# Editing a nanobody against a Gcp-like domain-containing protein

The target was a Gcp-like domain-containing protein from unclassified candidate division Zixibacteria.

Target sequence: MKVLGLDSSSSVLALGIIEDNQVRADVKVKLEGNLSEVLVDVFNQALKDLNLKVVDLQALAYSVGPGSFTGLRVGLSFVKGLSFSTGIPIVAVPTLDALASQVNLANTLVVPIIDAKKKLVYSALYTNQNGSIQKISEYMLLPLNKMVEKIPADALFILLEDENFRLTWNKLTDEKNILAKVIPLSPSGVAVAKLGLEKFRKQQVADLSNLEPLYISPVAFKTKKDA

Starting nanobody, numbered sequentially along the chain: QVQLQESGGGLVQAGGSLRLSCAASGSLDDFVEMGWYRQAPGKLRELVAAILYDGGTYYADSVKGRFTISRDNAKNTVYLQMNSLKAEDTAVYYCNAVDLEDDEFVNYWGQGTQVTVSS

The two are predicted to dock like this:
């Protein structure tokens, strides 16, 4: 089974192609211009390099966010166009799940962090036991300092690579004297493809008419602090 | 501090359209999110649509394809265009804004506008 994984949720375009358990392509491009043209070029070149046609793929795994809304819409339109023209199903993969899956540490609380701007972050809590990633919280949108304050010091934080956010993170943790284990990571098309293959085997494919970027509401929905 | 004023509600026949407006007392760019909720008699208030500061939108499954949220920053106004209205859309519609104050989310609510869809 050949599965393409695509992540256009950030300033890094990530594309992976797997065949069952084997990585066939793993491409990352720092975006500086037109995402739609770069995306098409990267996609076509990856297939050409492997002597593959689009119809040789069994599934299109797409990282649905959270992340850059513009990037998500462009990438989603691209995979929807491929699916419409070929009949190849799309598998939606939450971006936080794909980030957490890149780390294989047993008995470790894994906390992927995506900058949401305005001093906010997207996150969720995962445990990775016996090579299996398990989400143990809801997806969250909350203030960066609240996220850091809630988590045990021995957790592993995964920061989606972003130079400005890295500086913000370092400033906060230094000012608060917070000791945290941190790994900066780029998006991985291979990680998206691997999770996508798992979902595809369970027949968990997206409905093209309803597929849209993942929405995460703010954590504190009440008008005031709880009394 | 933040004041939200809804308008545009009323009585409409099934299949008809309404446009709700929410005028904010401050700049829309200051909010994390703005949205529309609705509450029918005897029901809990539910999220209908939201628009994030970056332009991202969300719609409840019950309104997808029929409702559109938008914003006009020059007028500090958020809109809900409601098309193909159904009787189950009858509710009081509330404008909501979410702000970040002292590292906590604060919700602001309008007073609501009644939408009634007749058969």

All structures, and every verdict on whether an edit strengthened, weakened or preserved binding, were computed rather than measured.

## The CDR loops and their target contacts

The first mutant combined V32I, Y53G, G55F and F105W. The binder's Val32 had touched target Leu120, and its Gly55 had grazed target Phe69. Binder Tyr53 had hydrogen-bonded to the target's Ala116 backbone and lain against Lys117 and Lys118, while binder Phe105 had covered a target patch including Leu120, Leu141, Pro143 and Pro218. The combination was predicted to be very harmful. No reliable binding pose emerged, and no single edit could be blamed.

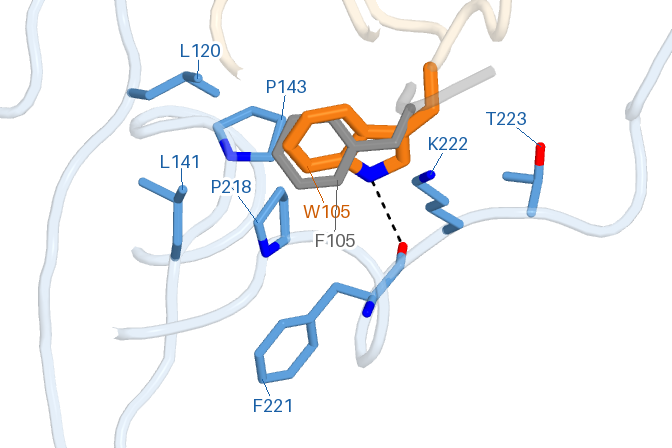
F105W near target Leu120, Leu141, Pro143 and Pro218, with the old side chain gray, the new one orange and target residues blue. Throughout, dashed lines are the polar contacts of just the one model drawn; the description keeps to bonds found in a majority of the models.

L100Q changed a CDR3 leucine of the starting design that had rested on target Leu120. It was predicted to be harmful. The glutamine only brushed target Lys118, Leu120 and Pro143, suggesting that a polar amide was a poor substitute for leucine-to-leucine packing.

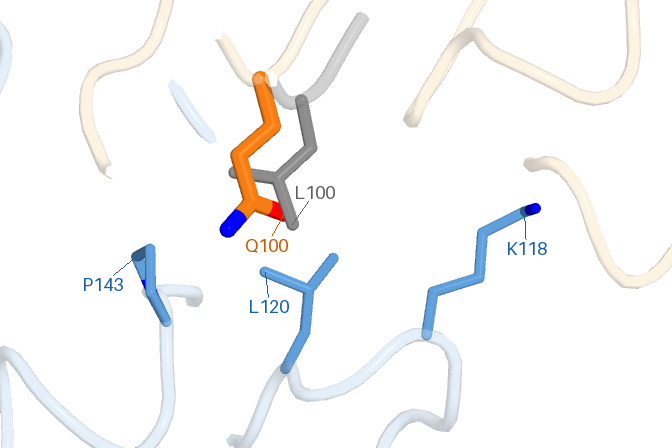
L100Q beside target Lys118, Leu120 and Pro143.

E33W replaced a CDR1 glutamate that had hydrogen-bonded to target Tyr215 and lain against both that ring and Pro218. This edit was predicted to be severely harmful. The nanobody could no longer be placed with confidence, perhaps because tryptophan cannot accept a hydrogen bond as a carboxylate does.

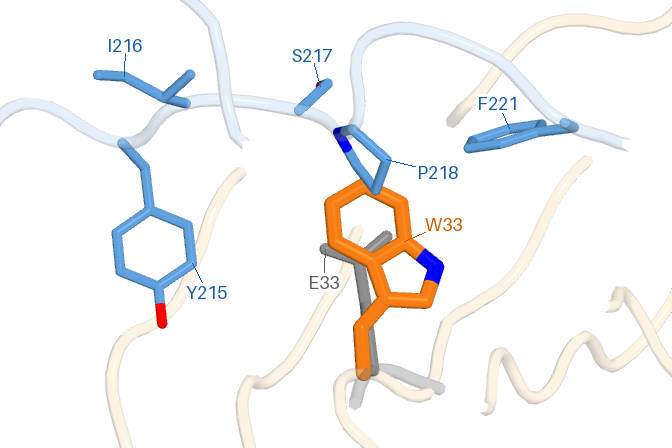
E33W with target Tyr215, Ser217, Pro218 and Phe221.

E33M, Y58S, V106T and N107I came together. The binder's Glu33 and Tyr58 had both met target Tyr215, its Val106 had lacked a steady partner, and its Asn107 had hydrogen-bonded to the target's Lys222 backbone and touched Thr223. The set was predicted to be very harmful. It gave no dependable pose. Loss of the carboxylate was again a plausible cause, though not separable from the other edits.

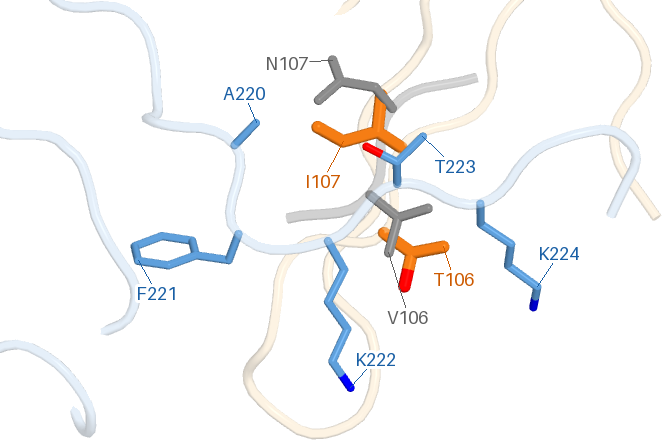
N107I and V106T along the target stretch from Ala220 to Lys224.

In CDR2, L52M altered a leucine that had leaned on target Tyr215. The edit was predicted to be helpful, and this mutant replaced the starting design as the running best. Methionine made only glancing contact with target Tyr122, Leu141 and Tyr215. Its flexible chain may have fitted more easily, but such light contacts did not really explain the gain.

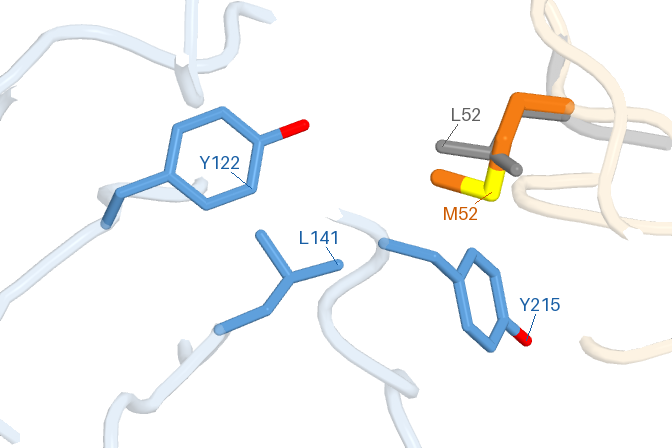
L52M among target Tyr122, Leu141 and Tyr215.

On that background, D54R reversed the charge of a CDR2 aspartate that had skimmed target Gly67 and Phe69. The reversal was predicted to be harmful. Arginine found no lasting partner, and the binder's neighboring Tyr53 lost its bond to the target's Ala116 backbone and its contact with Lys117. A positive charge near the target's lysines may have unsettled the loop.

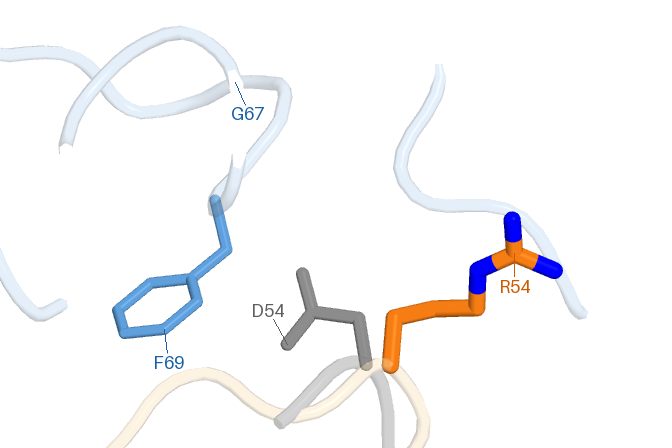
D54R with target Gly67 and Phe69.

E33L put leucine in place of the glutamate that bonded to target Tyr215 and touched Pro218. It was predicted to be highly harmful, with no convincing pose. Leucine is much closer to glutamate in size than tryptophan is, so missing polar chemistry seemed a better shared explanation than excess bulk.

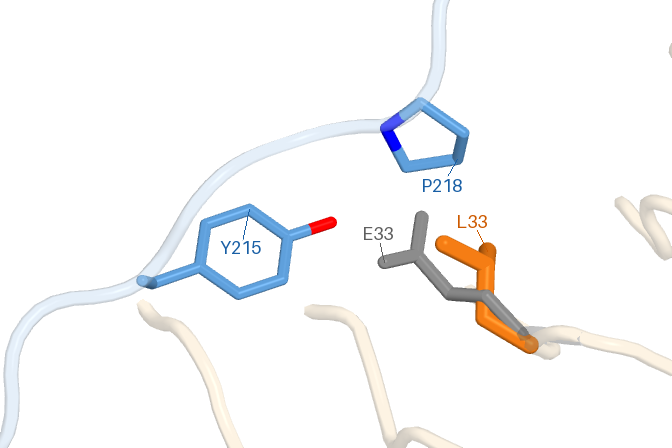
E33L beside target Tyr215 and Pro218.

## The target surface around Lys118 and Leu120

V32W enlarged the CDR1 valine that sat on target Leu120. The edit was predicted to be harmless but brought no gain, and it was not kept. Tryptophan reached target Ala116, Tyr122 and Leu141 as well as Leu120. There was evidently room for a large ring, although wider contact did not mean stronger predicted binding.

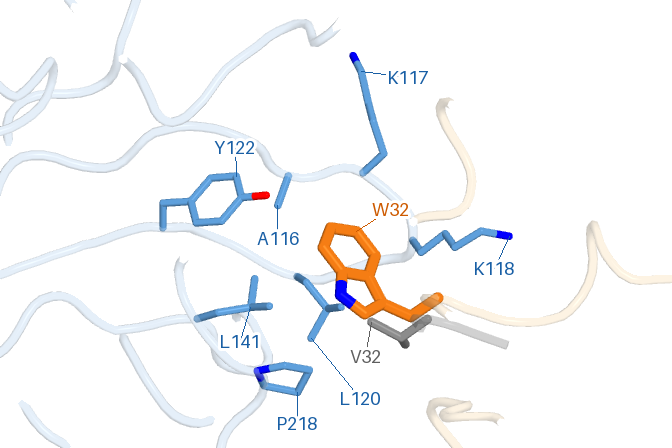
V32W with target Ala116, Leu120, Tyr122 and Leu141.

F105N removed the CDR3 ring that, in the running best, lay across target Leu120, Leu141, Leu142 and Pro218. This was predicted to be very harmful. Asparagine held no stable contact and the pose moved. Binder Asp103 lost its hydrogen bond to target Asn145, and binder Glu104 lost its salt bridge to target Lys146. The ring probably anchored CDR3 on the nonpolar patch, positioning its polar neighbors.

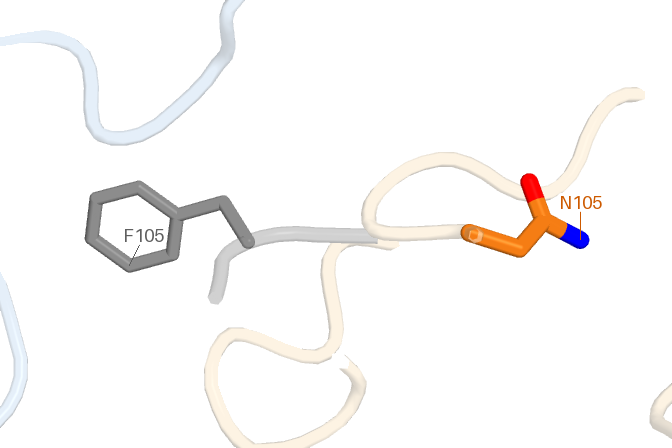
F105N with the old binder laid onto the new pose and no target residue near enough to draw.

Y53D exchanged the CDR2 tyrosine that bonded to the target's Ala116 backbone and rested against Lys117 and Lys118. The exchange was predicted to be harmful. Aspartate formed a salt bridge with target Lys118, and binder Trp109 picked up target Asp226. An exposed charge pair competes with water, which may be why it did not make up for the tyrosine's hydrogen bond and packing.

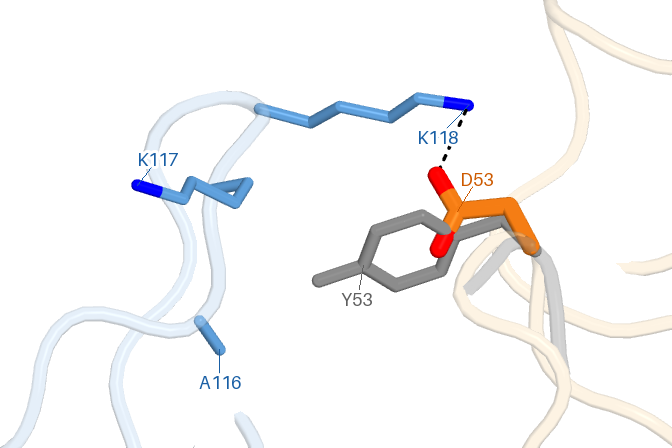
Y53D beside target Ala116, Lys117 and Lys118.

## The target loop from Tyr215 to Lys224

Y58N shortened a CDR2 side chain that had lain against target Tyr215. Predicted to be helpful, it joined L52M in the running best. Asparagine still touched that tyrosine, while the pose shifted and binder Met52 settled against target Leu141. Removing the bulky ring may have let the nanobody seat itself better.

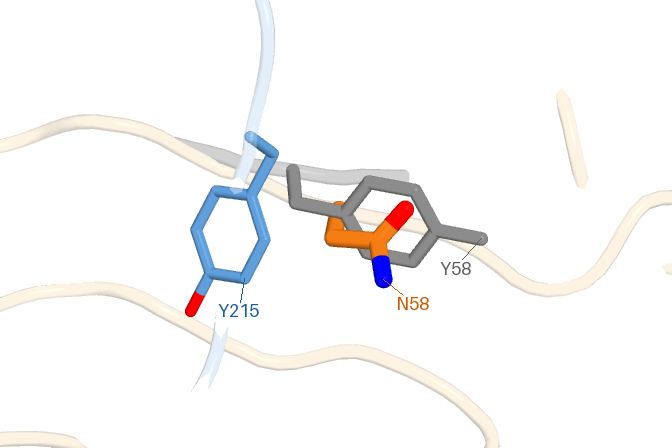
Y58N next to target Tyr215.

N107Q lengthened a CDR3 asparagine that by then hydrogen-bonded to the backbone of target Ala220. The mutant was predicted to be harmless, and the running best stayed unchanged. Glutamine lay against target Lys222 instead, suggesting that the backbone bond was replaceable.

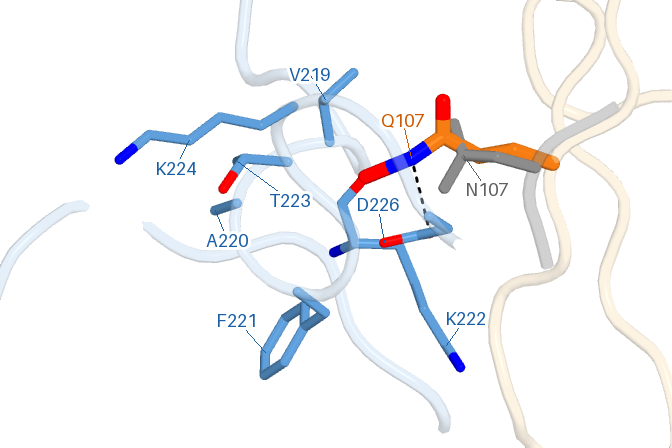
N107Q with target Val219, Ala220, Phe221 and Lys222.

Another mutant carried V32I, M52L, N58L and N107Q. Binder Val32 had touched target Leu120 and Pro218, and binder Met52 had touched target Leu141 and Tyr215. The binder's Asn58 had also met that tyrosine, and its Asn107 had bonded to target Ala220. Together the edits were predicted to be helpful, and all entered the running best.

Binder Ile32 kept the valine's partners, and the restored Leu52 stayed on target Tyr215. Binder Leu58 spanned target Tyr215 and Phe221, while binder Gln107 met target Val219. The framework's Leu44 and Leu47 gained target Lys224 and Phe221, respectively, although binder Tyr53 left target Lys117. Broader nonpolar packing along the target loop probably contributed, but no single edit could be credited.

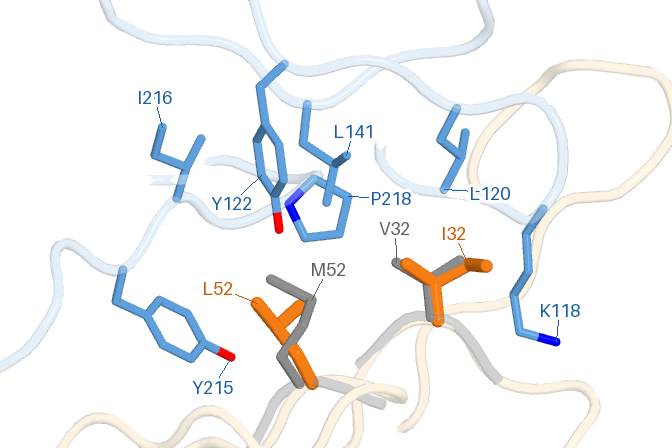
M52L and V32I among target Leu120, Leu141, Tyr215 and Pro218.

L52V, Y53P, L58F and D103T followed as a group. The binder's Leu52 and Leu58 had shared target Tyr215, with the latter also reaching target Phe221. Its Tyr53 and Asp103 had hydrogen-bonded to target Ala116 and Asn145, respectively. The group was predicted to be severely harmful.

In the shifted pose, binder Val52 had no steady partner, Pro53 grazed target Lys118, Phe58 kept only target Tyr215, and Thr103 made a backbone hydrogen bond with target Lys146. Framework contacts rearranged, and binder Glu33 lost a bond it had acquired to target Ser217. Proline may have distorted CDR2, though its effect was not isolated.

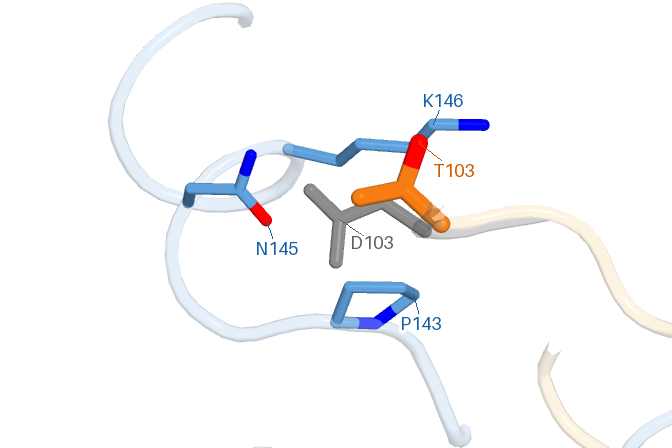
D103T beside target Pro143, Asn145 and Lys146.

E33I was combined with D54N, V98I and L100R. Binder Glu33 had bonded to target Tyr215 and Ser217, and binder Val98 had rested on target Pro218 and Val219. The binder's Asp54 and Leu100 had made only faint contacts, including target Phe69 and Leu120, respectively. This mutant was predicted to be very harmful. Like every other mutant lacking Glu33, it gave no trustworthy pose, although the accompanying edits may also have mattered.

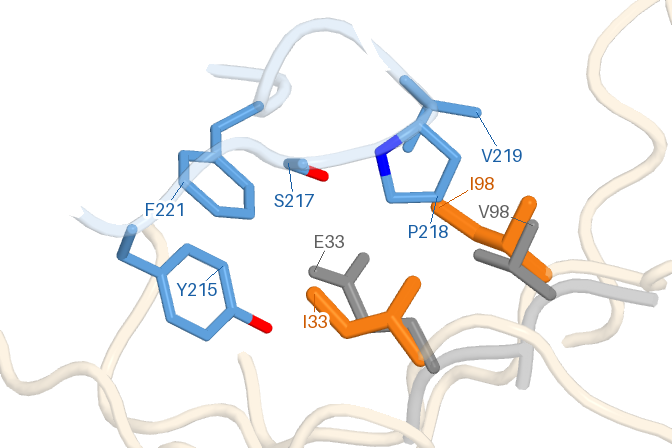
E33I and V98I, laid onto the earlier design's pose, with target Tyr215, Ser217, Pro218 and Val219.

T57S trimmed a methyl group from a CDR2 threonine that had just reached target Tyr215. It was predicted to be harmless and was not carried forward. Serine lightly touched target Phe69 and Tyr215, as might be expected of a peripheral position.

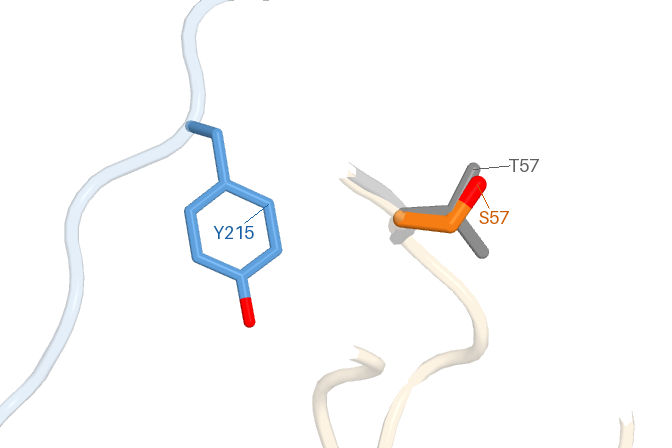
T57S near target Tyr215.

## The whole interface

The overall best design came from the V32I, M52L, N58L and N107Q mutant. With position 52 back to leucine, it differed from the start by V32I, Y58L and N107Q. It was predicted to bind far better than the starting nanobody, through a confidently modelled interface.

Best sequence: QVQLQESGGGLVQAGGSLRLSCAASGSLDDFIEMGWYRQAPGKLRELVAAILYDGGTLYADSVKGRFTISRDNAKNTVYLQMNSLKAEDTAVYYCNAVDLEDDEFVQYWGQGTQVTVSS

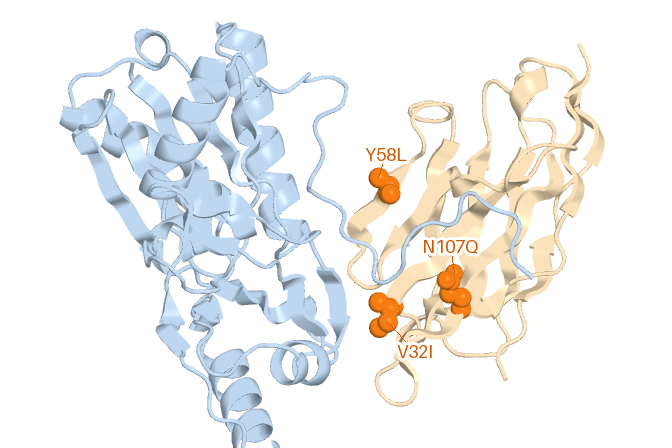
The final complex, with the target pale blue, the binder pale orange and side chains that differ from the start as orange spheres.

The predictions favored two main anchors on the binder: glutamate at 33, hydrogen-bonding to target Tyr215 and Ser217, and phenylalanine at 105, covering the target's patch of Leu120, Leu141, Leu142, Pro143 and Pro218. In support, they preferred tyrosine to aspartate at binder position 53 and leucine to glutamine at 100. The best design also kept Asp103 and Glu104 paired with target Asn145 and Lys146.

Along the target's Tyr215 to Phe221 stretch, the favored design offered medium-sized nonpolar side chains at binder positions 47, 52, 58 and 98, with no need for a ring at 58. Binder positions 32, 57 and 107 tolerated the single edits tried. The predictions argued against hydrophobic replacements for the binder's Glu33, a small polar residue at 105, arginine at 54, and trading its Tyr53 for a salt bridge.